# Minibinder design against a Micromonospora endonuclease/exonuclease/phosphatase family protein

The target was an endonuclease/exonuclease/phosphatase family protein from an unclassified Micromonospora, possibly a single domain of it.

Target sequence: MRRTGGPLALLGGDLNTLEPTAEHTDRLAGLPMHYRRRHLRRDGRTVDTRAVARLLDAGLVDLWPARAAGAPEADGFTVPTRHGGAEFAGMRLDYLLGTAPVAALTREVRVVRGGDADRASDHYPVVAELDLRPA

Starting binder sequence: MRPGSTAVVRVRDRRGAEHLIEVPPARDGRGRAYLAAVDGLIIVPVRDRSDRREARRVARAAERLLRRRLRRRPPRVLDLDEFRAAVR

Computed backbone of the complex, before any changes:
């Protein structure tokens, strides 16, 4: 029986920062330095992933890698799009992070690309589908 | 200067009704509330941040929120300052 004491909480949106569990260095190397530097620590070399790392350390689950099974968008990149891209390499900057109970209720996570999404924004939307009904 | 990005939550509530929730909402004007709760699900929006220090500040605020376990019933939508206050 699932207890109600744990929070059902989800943090979502554009964090404009990179997460610590993926390799970023090679993709970032293709950016002009002034765009690349946005994602580096002061040493100019180390990718700064500390913001997302803190959220994961606090117990939030990154819903993308947990639920992104078998999709053509398996890399999870939310930028660039055809609308804008000079400042981006392939990067996942938009997140859905949930508490463990939310992760358990999440059925699917996907990045919506193609069609109107390619031209509507300089970021693709990330979508999570949740079902709150009892199992 | 880029358009706001969208994270989207499609949630089927306990009665089987579906909700489509944009995070932040597409028409988020000054003071516009996000939907904060669907059957106990709390959604905390993160606004677009162009500054790495802001991203770390949001992460710290979210961390505090999780440690305090959202006091009781949060507002329907929190902006960043309300979020920080809720986790103190």
């Amino acid at each position: 029986m699932r207890r109600t004491g744990g929070p059902l909480a989800l943090l979502g949106g554009d964090l404009n920062t990179l997460e610590p569990t993926a390799e970023h260095t090679d993709r970032l190397a293709g950016l002009p330095m002034h765009y690349r530097r946005r994602h580096l620590r002061r040493d100019g070399r180390t990718v700064d992933t500390r913001a997302v790392a803190r959220l994961l350390d606090a117990g939030l689950v990154d819903l993308w890698p947990a639920r992104a099974a078998g999709a053509p968008e398996a890399d999870g990149f939310t930028v660039p799009t055809r609308h804008g891209g000079a400042e981006f390499a392939g990067m996942r900057l938009d997140y859905l992070l949930g508490t463990a109970p939310v992760a358990a209720l999440t059925r699917e996570v996907r990045v919506v690309r193609g069609g109107d999404a390619d031209r509507a924004s300089d970021h693709y939307p990330v979508v999570a589908e949740l079902d709150l009904r009892p199992a | 200067m880029r358009p706001g990005s969208t994270a989207v939550v499609r949630v089927r509530d306990r009665r089987g009704a579906e909700h489509l929730i944009e995070v932040p909402p597409a028409r988020d004007g000054r003071g516009r509330a996000y939907l904060a709760a669907v059957d106990g699900l709390i959604i905390v929006p993160v606004r677009d941040r162009s500054d790495r220090r802001e991203a770390r500040r949001v992460a710290r605020a979210a961390e505090r929120l999780l440690r305090r376990r959202l006091r009781r019933r949060p507002p329907r939508v929190l902006d960043l300052d309300e979020f920080r206050a809720a986790v103190r």

All structures and effects described here came from computational predictions assessed at the interface, and none was measured.

## Round 1: V8->P

The substitution V8->P made the modelled interaction much weaker. In the binder's first strand, V8 had formed backbone hydrogen bonds with target V126 and A128 and rested against V127. With proline there, the binder could no longer be placed reliably on the target. Proline lacks an amide hydrogen and restricts the backbone, so it probably disrupted the pairing of the two strands. The starting design remained the parent sequence.

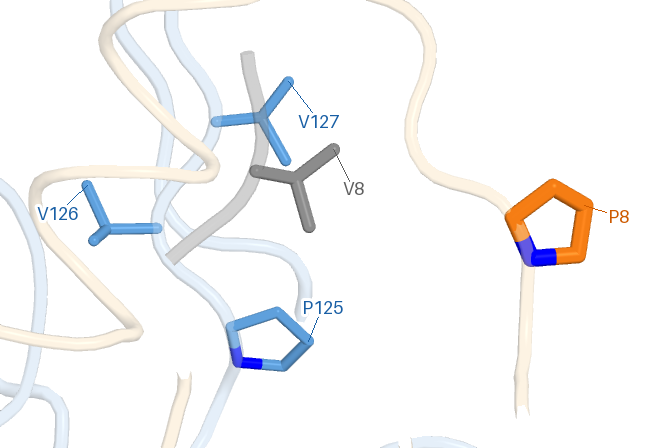
V8->P overlaid on the earlier design's pose near target P125, V126 and V127, with the old side chain gray, the new one orange and target residues blue. Only one of the repeated predictions is pictured each time, with dashes for its possible hydrogen bonds; the text goes by what most predictions agree on, which may be fewer bonds.

## Round 2: R12->Q and D39->N

With R12->Q and D39->N together, the modelled interaction weakened sharply. Binder R12, in the first strand, had hydrogen bonded through its backbone to target L130 and L132 and lain against D131 and R133. Binder D39, in a loop, had only grazed target L8 and L132.

The variant had no dependable predicted pose and was dropped. Glutamine can make the same backbone bonds as arginine, so the old contacts did not readily explain the loss, and neither substitution was tested alone.

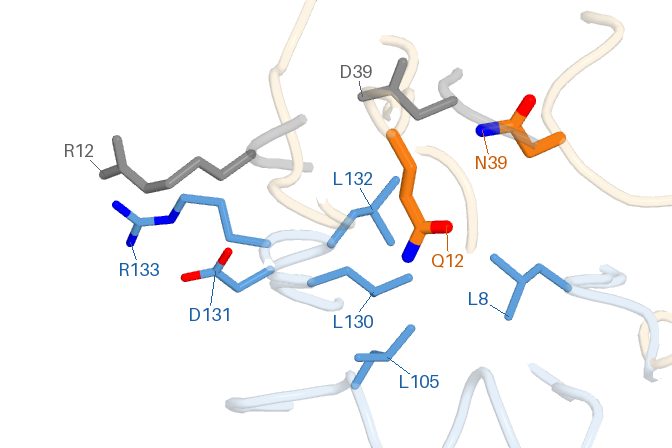
R12->Q and D39->N overlaid on the earlier design's pose, with target L8, L130, D131, L132 and R133.

## Round 3: P3->R and R14->D

The modelled interaction got weaker when P3->R was combined with R14->D. Both positions lay in binder loops at the fringe of the interface. P3 had brushed target S121 and D122, whereas arginine found no lasting contact. Position 14 stayed in marginal contact with target L132 and R133. These small differences did not account for the result, and the parent sequence was kept.

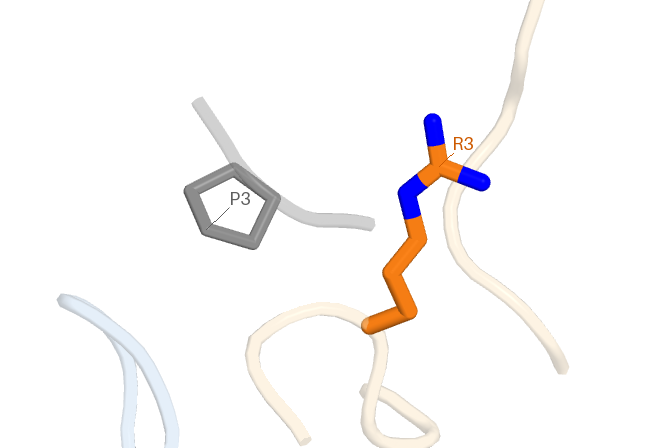
P3->R with the old binder overlaid on the new pose, where no target residue is near enough to be drawn.

## Round 4: R2->Y and R10->K

R2->Y and R10->K left the modelled interaction about the same. Binder position 2, in the N-terminal loop, had no consistent contact as either residue. In the first strand, K10 preserved the arginine's backbone bonds to target A128 and L130, its contact with E129 and its proximity to the like-charged R110. It added a salt bridge with target E129 and a contact with V127. Exposed salt bridges often yield little because they compete with water, which may have applied here. Neither substitution was kept.

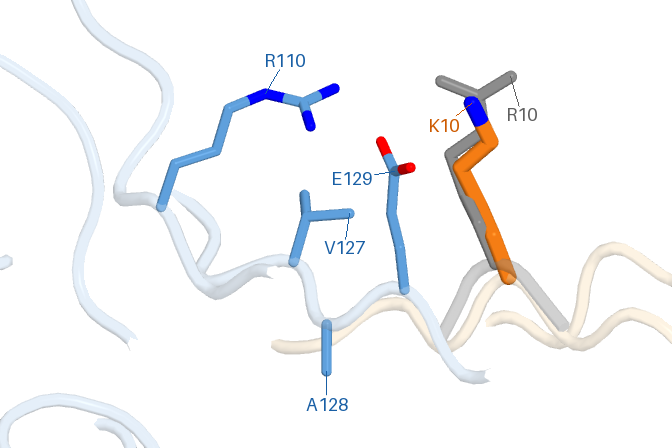
R10->K beside target R110, V127, A128 and E129.

## Round 5: D48->V

D48->V strengthened the modelled interaction. The binder's aspartate, in the loop after its fourth strand, had made only glancing contact with target D14. Valine formed a backbone hydrogen bond with that residue and settled against target L15 and N16. Elsewhere, binder T6 gained contact with target D14 and binder R56 with target R50, while binder A7 left target G12 and binder R49 lost its backbone bond to target N16.

Removing a negative charge near target D14 may have let the backbones approach, and valine's nonpolar side chain plausibly suited L15. This variant became the parent sequence.

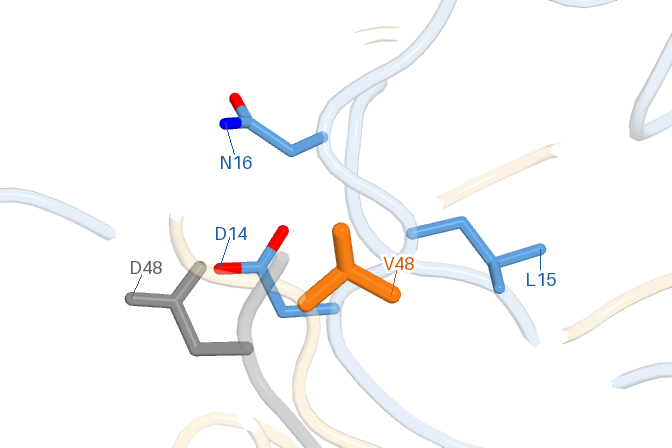
D48->V beside target D14, L15 and N16.

## Round 6: I42->M and A55->G

The pair I42->M and A55->G made no appreciable difference to the modelled interaction. In the binder's fourth strand, methionine retained the backbone bonds to target L8 and L10 but lost isoleucine's contact with A9. In the first helix, A55 had sat against target T17, while glycine only skimmed L15 and A51.

Binder V9 picked up contact with target L130 and binder R67 with target A58, while binder R56 lost target A51. These shifts may have balanced out, and the parent sequence was unchanged.

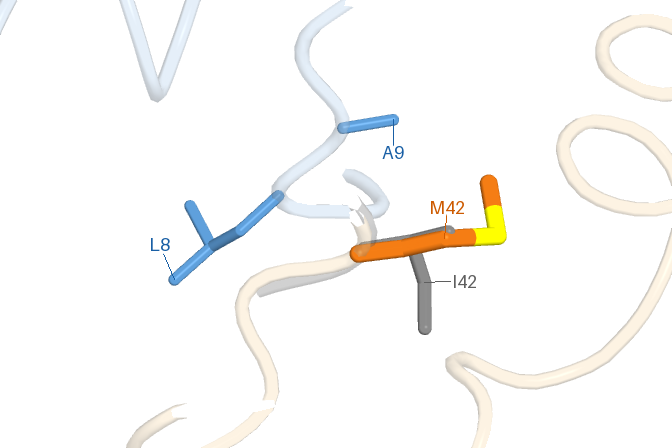
I42->M beside target L8 and A9.

## Round 7: T6->Q and A55->K

Introducing T6->Q and A55->K gave a weaker modelled interaction. In the binder's first strand, Q6 kept the backbone bond to target V126 but lost threonine's contact with D14. In the helix, K55 still met target T17 and added a hydrogen bond to the backbone of N16. However, binder R52 lost its packing and salt bridge with target D48, and binder R56 lost contact with target R50.

The long lysine may have unsettled the helix, or glutamine may have fitted the strand less well. Their effects could not be separated, and both were discarded.

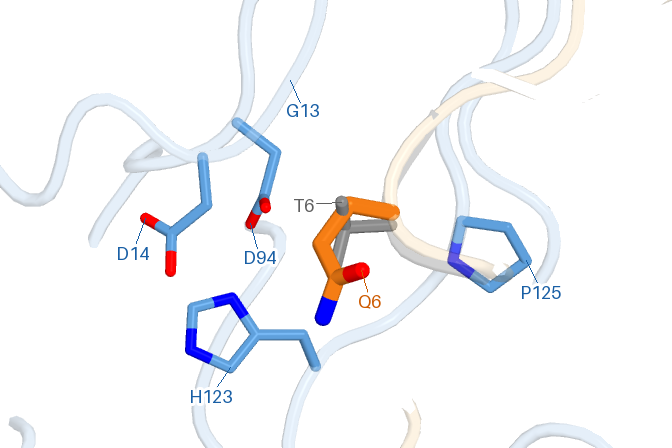
T6->Q among target G13, D14, D94, H123 and P125.

## Round 8: P45->L and R84->L

After P45->L and R84->L, the modelled interaction got stronger. P45, in the binder's fourth strand, had scarcely reached target G12, whereas leucine lay against it. Position 84, in the binder's second helix, made no stable target contact before or after. Binder R49 regained its backbone bond to target N16, and binder S50 also hydrogen bonded to N16. Binder L41 shifted from target L130 to L132, while binder T6 and V46 lost their respective contacts with target D14 and L15.

Leucine suits a strand better than proline and may have helped this segment follow the target's backbone, although a contribution from R84->L could not be excluded. Both substitutions joined D48->V in the new parent sequence.

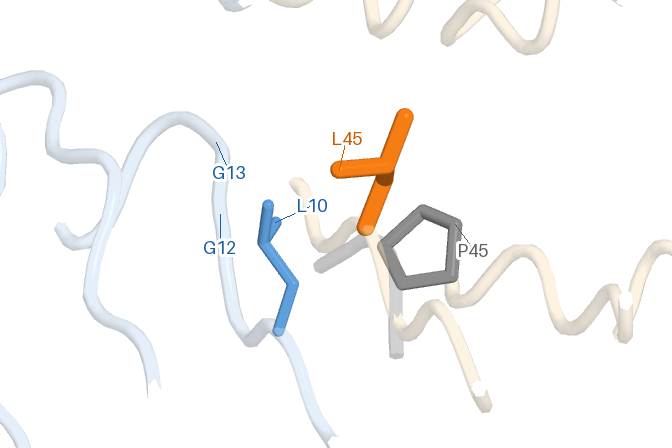
P45->L beside target L10, G12 and G13.

## Round 9: R56->E

The modelled interaction held roughly steady with R56->E. In the binder's first helix, R56 had formed a salt bridge with target D48 and touched A51, but also sat near the positive R50. Glutamate gave up those contacts for a salt bridge with target R54. Because this target surface offered both charges, the reversal apparently traded one partner for another. It was not adopted.

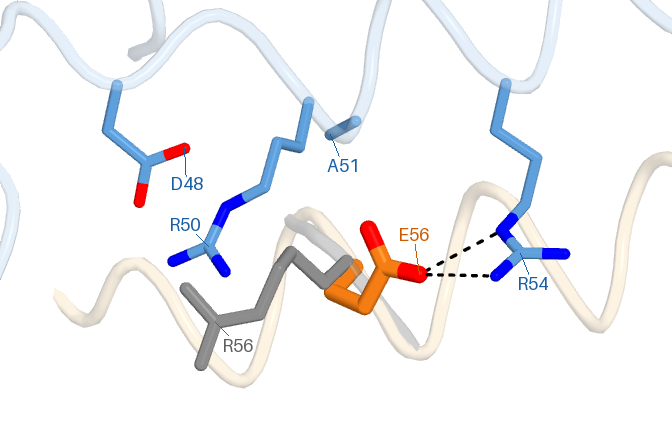
R56->E among target D48, R50, A51 and R54.

## Round 10: V8->A and I42->V

V8->A with I42->V produced a modelled interaction of similar strength. Binder A8 kept the backbone bonds to target V126 and A128, and binder V42 kept those to target L8 and L10. Alanine no longer reached target V127, but binder M1 came into contact with it, and binder R10 lost its packing against target E129. Set beside round 1, this suggested that position 8 needed a backbone able to pair more than it needed valine's bulk. The parent sequence stayed in place.

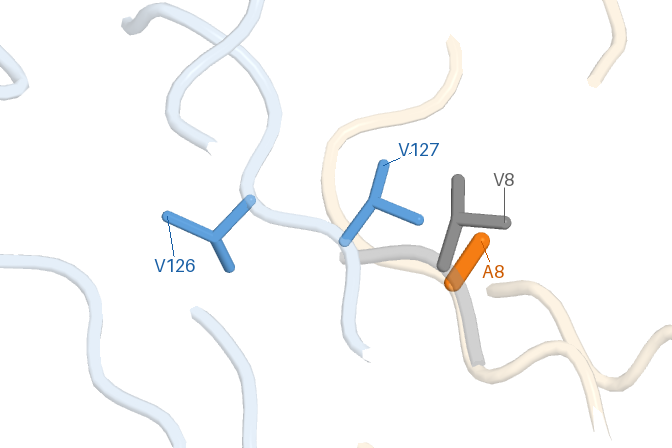
V8->A beside target V126 and V127.

## Round 11: V8->A and E22->A

Combining V8->A with E22->A neither strengthened nor weakened the modelled interaction noticeably. Binder A8 again held its backbone bonds and lost contact with target V127. Position 22, in the binder's second strand, did not consistently engage the target as either residue. Binder M1 made no new contact this time, so the packing against V127 appeared dispensable. Neither substitution was carried forward.

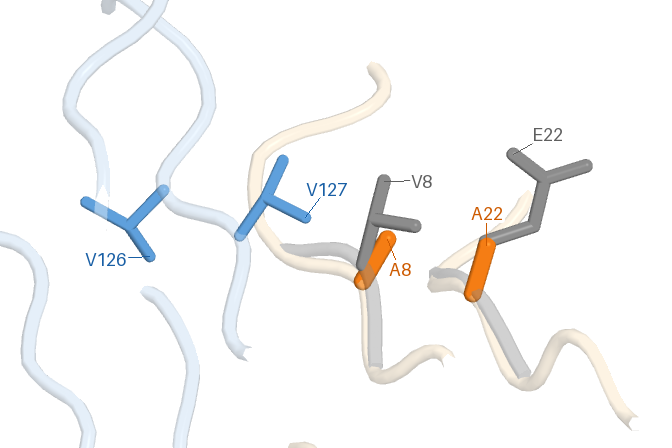
V8->A and E22->A, shown with target V126 and V127.

## Round 12: I42->V

On its own, I42->V left the modelled interaction essentially unchanged. The binder's backbone bonds to target L8 and L10 survived, although binder S50 lost its hydrogen bond to target N16. Isoleucine, methionine and valine had all supported the same strand pairing, suggesting that the exact nonpolar side chain mattered little here. The parent sequence kept I42.

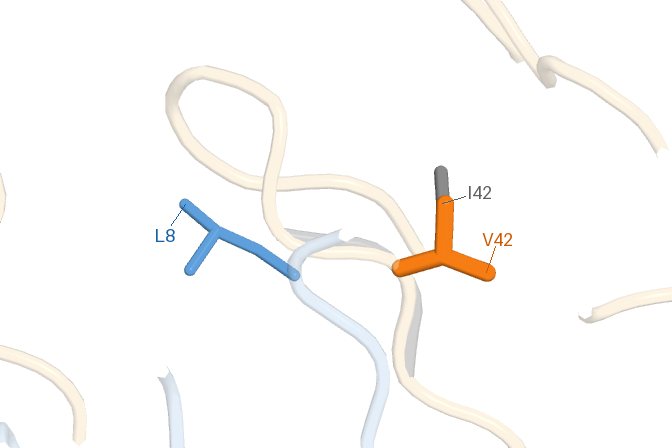
I42->V beside target L8.

## Round 13: V8->A and R14->E

V8->A and R14->E brought no clear change in the modelled interaction. Binder A8 remained paired with the target strand, and binder M1 took over its contact with target V127. In the binder's loop, E14 leaned on target L132 as R14 had, presumably through the nonpolar stretch that both side chains share. A negative charge was thus tolerated at position 14 in this setting, making charge alone a doubtful explanation for round 3. The variant was set aside.

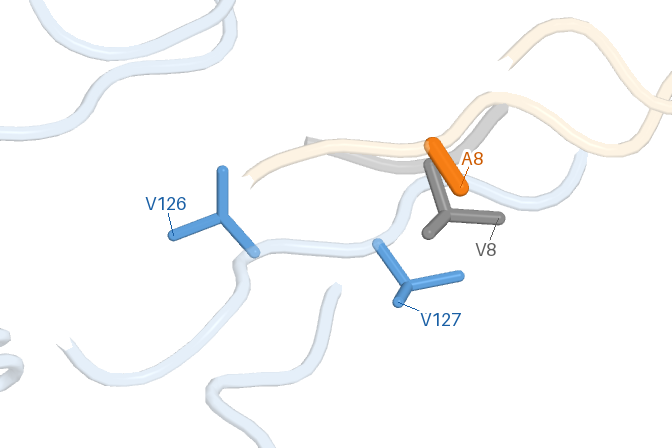
V8->A with target V126 and V127.

## Round 14: V8->A and R56->E

When V8->A was paired with R56->E, the modelled interaction stayed level. Binder A8 retained its backbone bonds, with binder M1 again touching target V127 in its place. Binder E56 replaced the arginine's salt bridge to target D48 with one to target R54, as in round 9. The two distant sites seemed not to reinforce each other, and the parent sequence was retained.

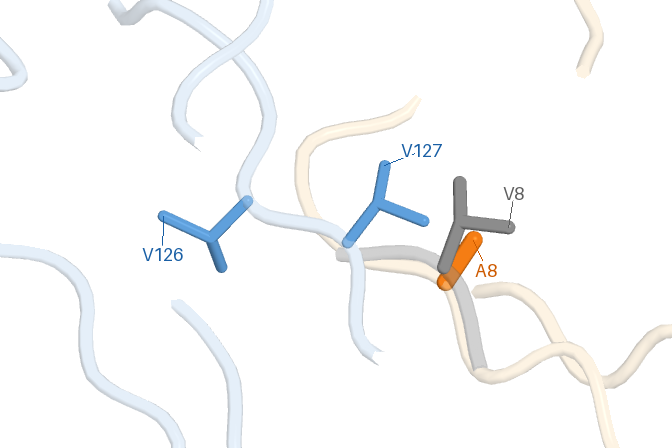
V8->A next to target V126 and V127.

## Round 15: A7->V

A7->V had little effect on the modelled interaction. In the binder's first strand, alanine had been in faint contact with target G13 and V126. The larger valine reached target G13 and L96, and binder T6 gained contact with target H123. There was evidently room for a branched side chain, but the extra packing brought no clear predicted benefit, and A7 was kept.

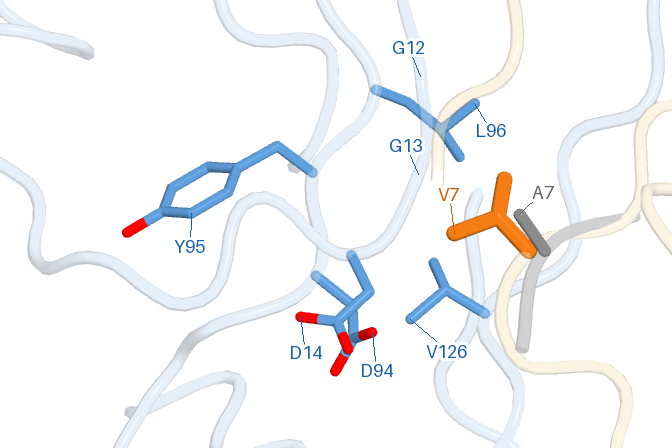
A7->V surrounded by target G12, G13, D14, D94, Y95, L96 and V126.

## Round 16: L41->K and L45->Y

The modelled interaction became far weaker with L41->K and L45->Y, both in the binder's fourth strand. L41 had nestled against target L8, A9 and L132, of which lysine retained only L8. Tyrosine at position 45 met target L10 instead of G12. Further along, binder V48, R49 and S50 all lost their contacts with target N16.

Lysine probably suited the nonpolar patch poorly, and the bulky tyrosine may have displaced the strand and the following loop. Neither effect was isolated, and the variant was rejected.

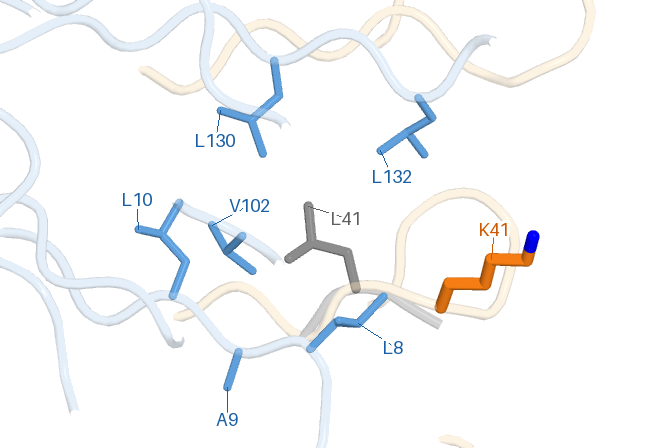
L41->K among target L8, A9, L10, V102, L130 and L132.

## The final design

The best design was the parent sequence from round 8, carrying P45->L, D48->V and R84->L. Its modelled interaction was much stronger than that of the starting design, and its interface was predicted with confidence.

Final binder sequence: MRPGSTAVVRVRDRRGAEHLIEVPPARDGRGRAYLAAVDGLIIVLVRVRSDRREARRVARAAERLLRRRLRRRPPRVLDLDEFLAAVR

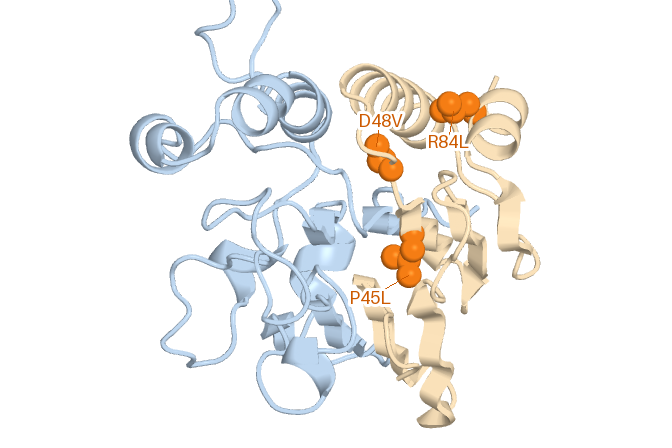
The final complex, with the target pale blue, the binder pale orange and side chains that differ from the start as orange spheres.

## What the predictions favored for this target

The predictions favored a binder that paired its backbone with two target strands. Binder T6, V8, R10 and R12 followed target V126 to L132, while binder I42, V44, V46 and V48 followed target L8 to D14. Position 8 accepted valine or alanine, and position 42 accepted isoleucine, valine or methionine. Nonpolar binder V9, V11 and L41 covered target L8, L10, L130 and L132.

The clearest single gain in predicted strength came from a small nonpolar residue at binder position 48, beside target D14, L15 and N16. Leucine at position 45 was also favored, though only tested together with R84->L. The binder's first helix supplied A55, A59 and L66 for packing against target T17, A51, L55 and L60, and E63 for a salt bridge with target R54. Binder position 56 accepted either charge.

The predictions argued against proline at binder position 8 and against aspartate at position 48. They also disfavored L41->K with L45->Y, R12->Q with D39->N, T6->Q with A55->K, and P3->R with R14->D, although these warnings applied to the pairs rather than to either member alone.